Client: My target is the chemotaxis protein CheW2 from Paracoccaceae, or possibly one domain of it: MSNIIDLKSAAMMTVVTMRLGRQMLAIPASALREILDPLPVTRVPTADRSVWGVINVRGAVVPVAELRFAFGIAEESRTEASKMLVVEVDLAGEPLVVAVAADAVLEVSELDRAAMEPLPPKGSSWPQSFVQGVFRTRKGLLLLPHLSNIFAAQASAAGVAVA

My starting minibinder is: RYLTMSLEEFDRFFNRHRDVFEEHFGPELARLMRDQYRRTVGTEAGSILLATLLNVAAAAAQQ

The predicted pose of the binder on its target:
């Protein structure tokens, strides 16, 4: 009965929800490769003072995209709940592996794509290009970030040219 | 257009700044970055590694 499952899967999106500060974010499960306890991040200086870093994931060098910086969220001290999510993003048509830090990983859930709302243009200081949309939940708004756009902006600040 | 160096240019660049990279990243991560760049020349992944190394080298030069 794969056709019935396929139709239902096309309408629903499986996500892992994470927390940064008070903000809940949804990470598509299809992009998520693994969830790790925090690894030491080696910071890299950039011209615009954005935070950029690298980590060693079992012998692979993985860049760290800083969602806090992208969304203006204050740093929190690491706790036992802190995680790093290793995700695949698209940069100019090329798949890349990056990591993002989370203050907590909360749950796996399914979102109805039809219920996604655009980020309101008024009352938000976030770049519209960094947000795919929002979902209303009982716990508040769940933000679906545009990880590829956020990473592209941070890579550009680090000096990776894109034609 | 992505930032790139040939393998010869990269080897000279990396060796010139090896002490800086090893101090900043530690010897293991510095070696991994070198080896990973050599496998990814001409790709976005390689350009990210090279830009990372260039930023660290430039910061050290400014002191």
């Amino acid at each position: 009965m794969s056709n019935i499952i396929d139709l239902k899967s096309a309408a629903m999106m499986t996500v892992v929800t994470m927390r940064l500060g008070r903000q809940m974010l949804a990470i598509p499960a299809s992009a998520l490769r693994e969830i790790l306890d925090p690894l030491p991040v080696t910071r890299v200086p950039t011209a615009d003072r954005s935070v950029w870093g690298v980590i060693n994931v079992r012998g692979a060098v993985v860049p760290v995209a800083e969602l806090r910086f992208a969304f203006g969220i204050a740093e929190e001290s690491r706790t036992e709940a802190s995680k790093m999510l290793v995700v695949e993003v698209d940069l100019a048509g090329e798949p890349l592996v990056v990591a993002v830090a989370a203050d907590a990983v909360l749950e796996v859930s399914e979102l109805d794509r039809a219920a996604m709302e655009p980020l309101p243009p008024k009352g938000s200081s976030w770049p519209q290009s960094f947000v795919q949309g929002v979902f209303r939940t009982r716990k508040g708004l769940l933000l679906l970030p545009h990880l590829s756009n956020i990473f592209a902006a941070q890579a550009s600040a680090a000096g990776v040219a894109v034609a | 257009r992505y930032l790139t160096m040939s393998l010869e240019e990269f080897d000279r660049f990396f060796n010139r700044h090896r002490d800086v990279f090893e101090e900043h990243f530690g010897p293991e991560l510095a070696r991994l970055m070198r080896d990973q760049y050599r496998r990814t020349v001409g790709t976005e992944a390689g350009s990210i590694l090279l830009a990372t190394l260039l930023n660290v080298a430039a910061a050290a030069a400014q002191q």

How does it sit?

Consultant: Every structure and outcome here is predicted, not measured. On the binder's first helix, F25 rests against target T42 and V54. On the second, L29, M33 and Q36 gather around target V61. The third sets E44 against target L91, E94 and L96, and I48 among target W52, P63 and V160, while its T52 hydrogen-bonds to target W52.

Client: Is the F25Y candidate worth synthesizing for tighter binding?

Consultant: No, it is predicted to bind far worse. The ring still meets target T42 and V54, but binder T52 loses its hydrogen bond. The added hydroxyl may be costly to bury there.

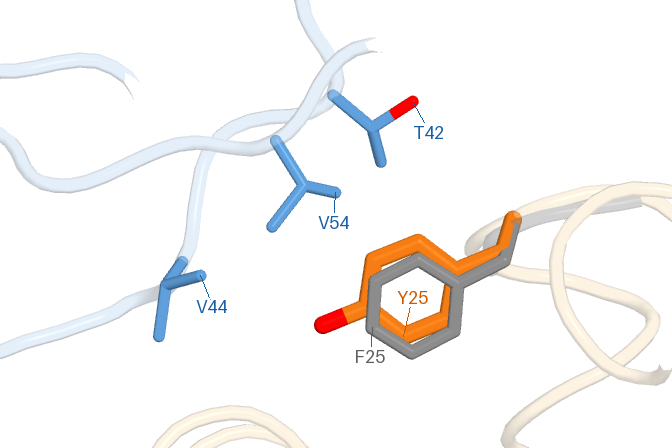
F25Y beside target T42, V44 and V54, with the old side chain gray, the new one orange and target residues blue. Each close-up shows one of several predicted models, with close polar atoms joined by dashes; a bond that most other predictions lack is treated as absent in the text.

Client: Where does F25H land relative to the incumbent, the best design so far?

Consultant: Far below it in the predictions. Histidine keeps target T42 but loses V54, and binder T52's hydrogen bond goes again. Both replacements add polarity, suggesting this spot prefers a purely hydrophobic ring.

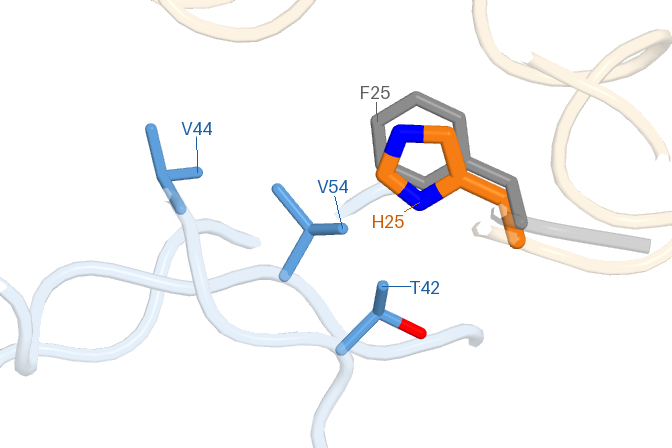
F25H beside target T42, V44 and V54.

Client: What is the net effect of A51S?

Consultant: A large predicted loss in binding. Serine keeps alanine's contact with target V160 and adds a hydrogen bond to the A161 backbone, but binder I48 leaves target P63. The new bond may not repay the disturbed packing.

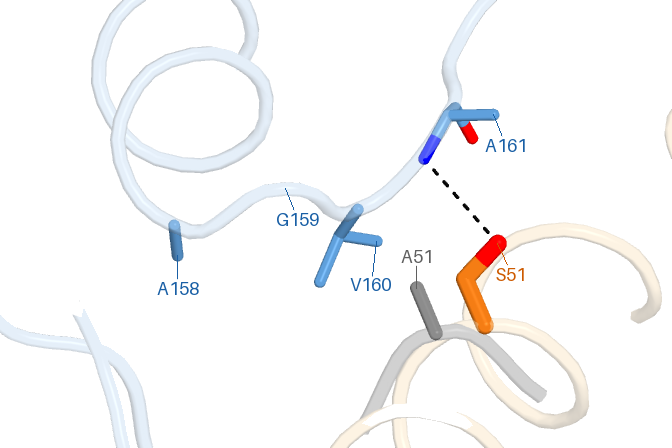
A51S with target A158 through A161.

Client: Could L3Y weaken the interaction?

Consultant: Yes, it is expected to. Leucine only grazes target G159, tyrosine only grazes V160, and binder T52's hydrogen bond disappears. The larger ring seems to earn nothing in return.

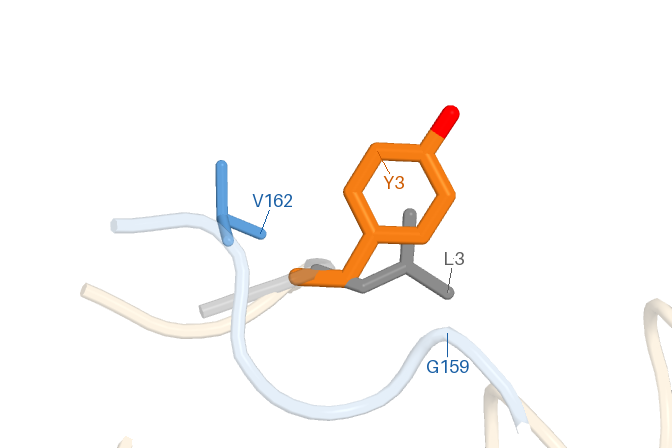
L3Y near target G159 and V162.

Client: Could A45E with T52A give a tighter hold?

Consultant: Yes, the predicted hold is tighter, and this candidate becomes the incumbent. Binder A52 trades threonine's hydrogen bond for packing against target W52, keeping V44, while binder N55 and V56 gain contacts with target V44 and P45. A smaller side chain may let the helix settle closer. Position 45 stays marginal, and binder E44 no longer sits close to the like charge of target E94. This pair alone cannot show which replacement matters.

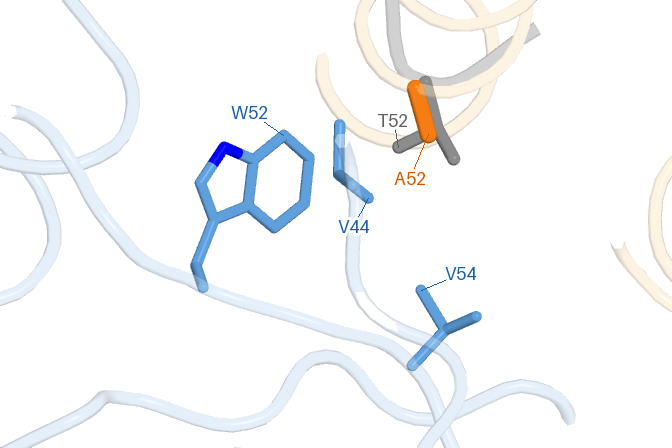
T52A among target V44, W52 and V54.

Client: Is N55M worth making?

Consultant: No, predicted binding is worse. Both side chains lean on target V44, so the contacts leave the loss unexplained.

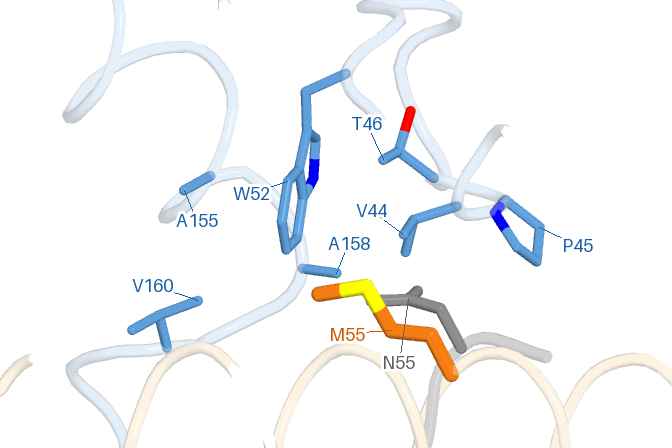
N55M with nearby target residues including V44, P45, W52 and A158.

Client: Where does L29H with E44D land?

Consultant: Far below the incumbent, with no reliable predicted placement on the target. Binder L29 had covered target V61, and E44 had lain against L91 and E94. Both replacements offer less hydrophobic surface, but I cannot separate their effects.

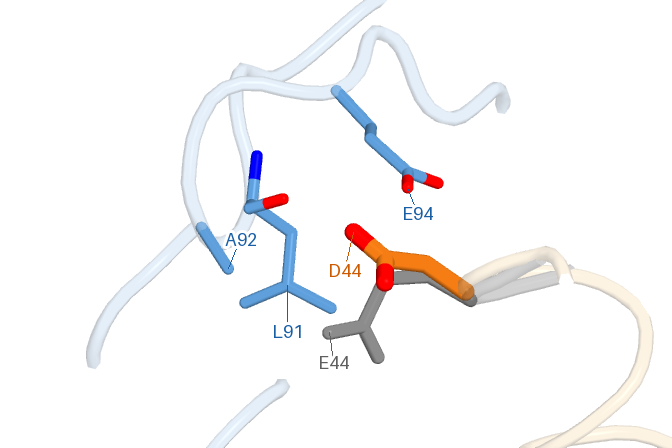
E44D, overlaid on the incumbent's pose, near target L91, A92 and E94.

Client: What is the net effect of E44I?

Consultant: A predicted gain, making it the new incumbent. Isoleucine keeps the contacts with target L91 and E94, including the main-chain hydrogen bond to E94. An uncharged, hydrophobic side chain plausibly suits a leucine and an acid better than glutamate does. Binder R1 and L3 also form backbone hydrogen bonds with target V162 and V160, respectively.

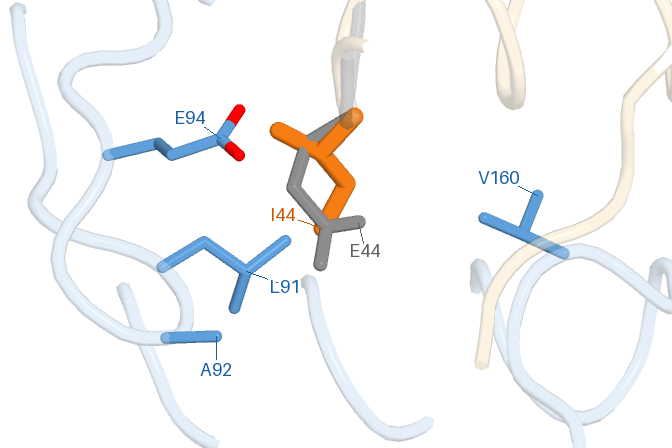
E44I beside target L91, A92, E94 and V160.

Client: Could L3Y with Q36L weaken the interaction?

Consultant: Yes, severely, according to the prediction. Binder position 3 loses its backbone bond and packing with target V160. L36 still touches target V61 but cannot make glutamine's hydrogen bond to its backbone. Binder I48 and L49 shed contacts too, and either replacement could be responsible.

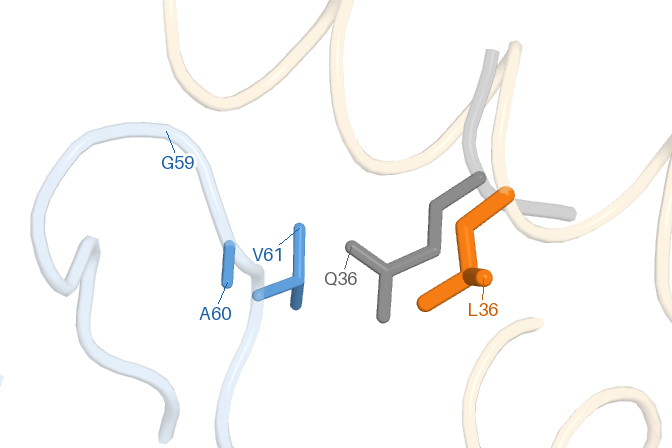
Q36L beside target G59, A60 and V61.

Client: Could L3Q tighten the hold?

Consultant: No, the modelled hold stays similar, so L3 remains. Glutamine preserves the backbone bond to target V160 and shifts its packing to V162. Leucine itself seems dispensable, although tyrosine fits poorly.

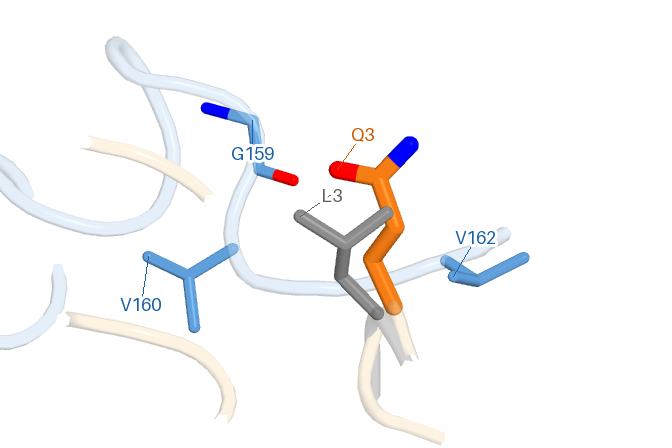
L3Q beside target G159, V160 and V162.

Client: Is L29F with E45M worth synthesizing?

Consultant: No, it is expected to bind worse. Binder F29 reaches beyond target V61 to V54, I55 and N56, and M45 now engages target P63 and L96. The extra contacts do not explain the loss, though the added bulk may crowd the interface.

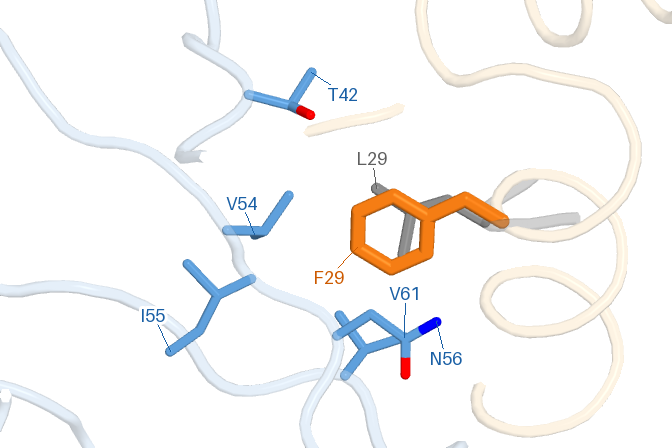
L29F among target T42, V54, I55, N56 and V61.

Client: Where does I44F with E45I land?

Consultant: Far below the incumbent in predicted binding. Binder F44 keeps target L91 and the main-chain bond to E94, but swaps E94 packing for L96 and V160. Binder I45 also presses on L96. Together they may overfill this patch.

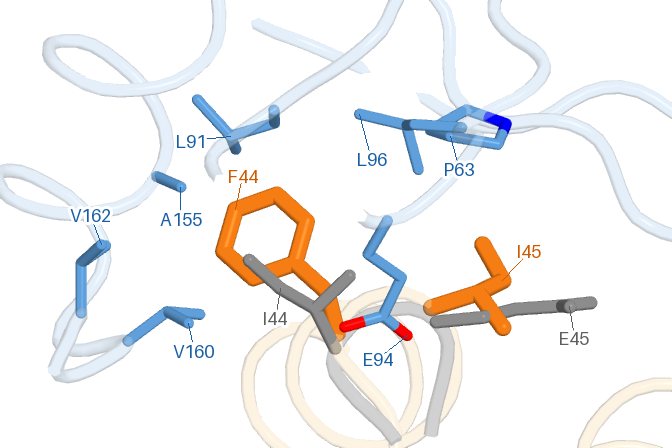
I44F and E45I with target residues including L91, E94, L96 and V160.

Client: What is the net effect of E45A?

Consultant: Essentially none is predicted, so E45 stays. Either residue only brushes target L96. Since this undoes A45E harmlessly, the earlier pair's gain probably comes from T52A.

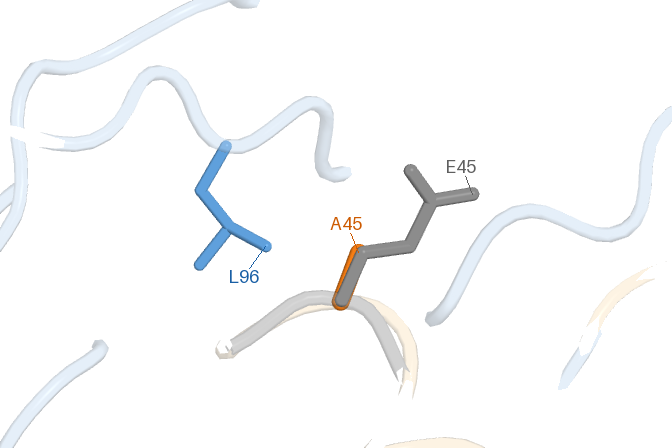
E45A near target L96.

Client: Could E45G with L49N weaken the interaction?

Consultant: Yes, the predicted loss is large, and the binder has no dependable docked position. Glycine can destabilize a helix, and asparagine puts a polar group where binder L49 met target V61. Either could contribute.

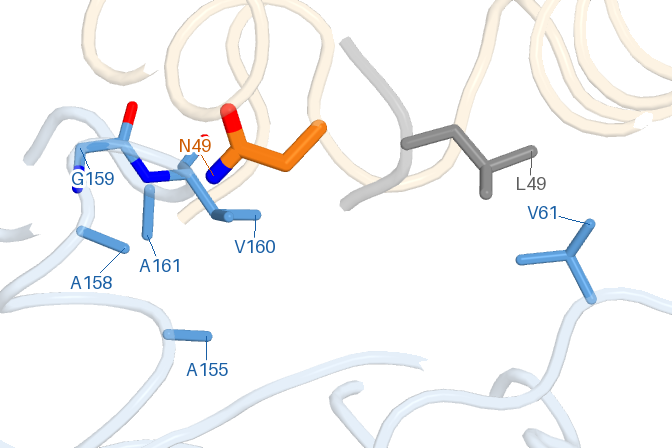
L49N, overlaid on the incumbent's pose, with target residues including V61 and V160.

Client: Could S47K with A52Y give a tighter hold?

Consultant: No, a looser one is predicted. Binder K47 leans more fully on target V160, and Y52 adds target V54 and P63 to alanine's contacts. However, binder I48 loses target W52, and the backbone bonds of binder R1 and L3 vanish. The added bulk may displace its neighbours.

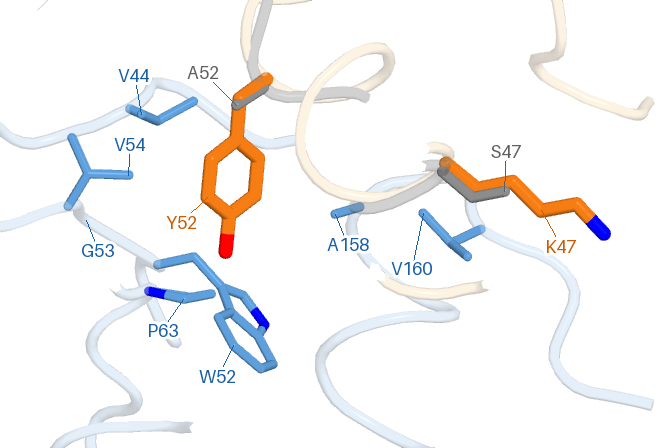
A52Y and S47K with target residues including V44, W52, V54, P63 and V160.

Client: Is S6D with V20A worth making?

Consultant: Probably not, as predicted binding looks unchanged. Neither binder position touches the target consistently, before or after.

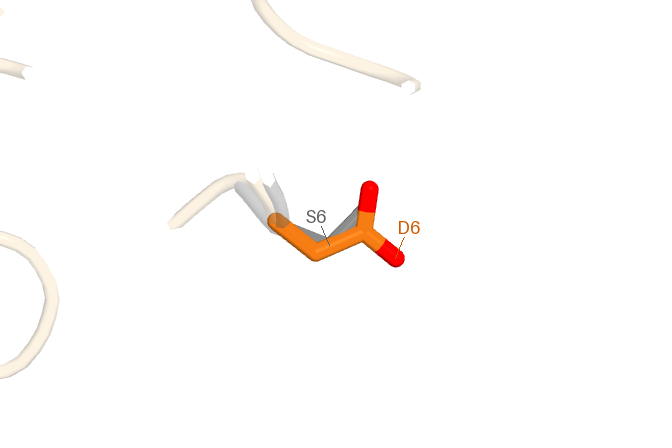
S6D, with no target residue close enough to show.

Client: Where does Q36W with A52Q land?

Consultant: Below the incumbent, by prediction. Binder W36 meets target A60 and V61 but gives up the hydrogen bond to V61. Binder Q52 bonds to the target G53 backbone but loses packing on W52. Binder L29, L32 and V56 lose their former partners, suggesting that one or both larger residues shift the helices.

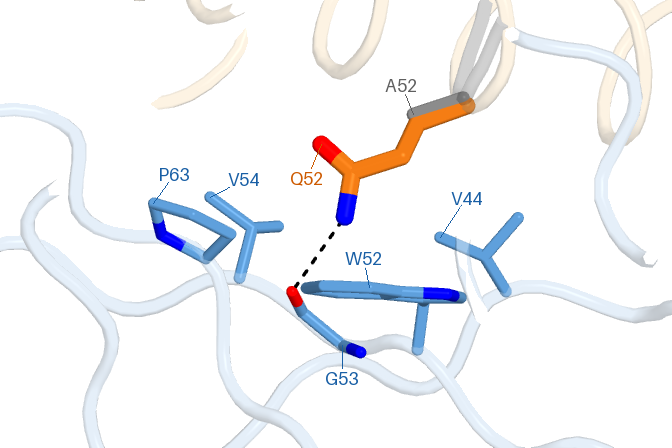
A52Q among target V44, W52, G53, V54 and P63.

Client: What is the net effect of L49I?

Consultant: No real change is predicted, and L49 is kept. Isoleucine loses leucine's regular contact with target V61, so that contact appears expendable, at least while the position stays hydrophobic.

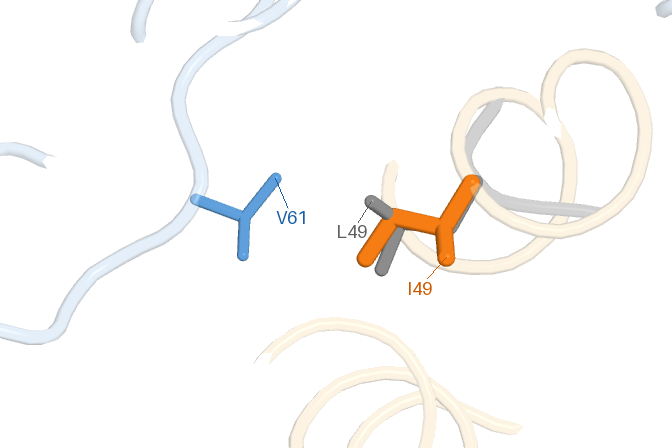
L49I near target V61.

Client: Could E8D weaken the interaction?

Consultant: That is unlikely, as computed binding stays similar, and the incumbent stands. Neither acid makes lasting contact with the target, and binder L3's added contact with target V162 brings no evident benefit.

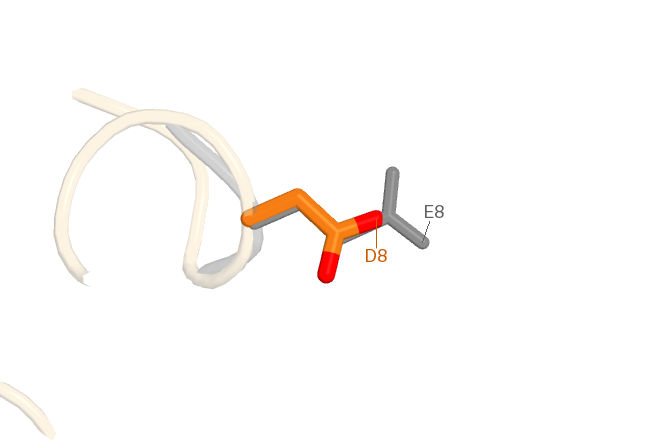
E8D, with no target residue close enough to show.

Client: Which design comes out best overall?

Consultant: The one carrying A45E, T52A and E44I. It has a confidently modelled interface and is predicted to bind far better than the start: RYLTMSLEEFDRFFNRHRDVFEEHFGPELARLMRDQYRRTVGTIEGSILLAALLNVAAAAAQQ

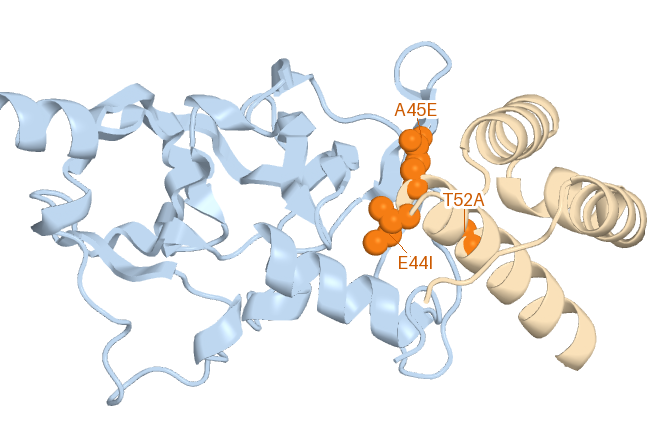
The final complex, with the target pale blue, the binder pale orange and side chains that differ from the start as orange spheres.

Client: So what does this target want from a binder?

Consultant: The predictions favor a close-fitting, mostly hydrophobic face. They favor phenylalanine at binder position 25 against target T42 and V54, an uncharged aliphatic residue at 44 beside target L91 and E94, and alanine at 51 and, probably, 52. Binder I48 sits centrally among target W52, P63, L96 and V160, though no candidate replaces it, and binder L29 and M33 cover target V61.

The favored design also hydrogen-bonds to the target's backbone through binder H24, Q36 and N55, and through the main chain of R1 and L3. Binder positions 6, 8 and 20 tolerate the changes tried, and 45 accepts alanine or glutamate.

The predictions disfavor polar rings at 25, serine at 51, tyrosine at 3 and methionine at 55. Bulkier residues at 29, 36, 44 and 52 also look risky, though that evidence comes only from paired replacements. More contacts alone do not mean tighter predicted binding.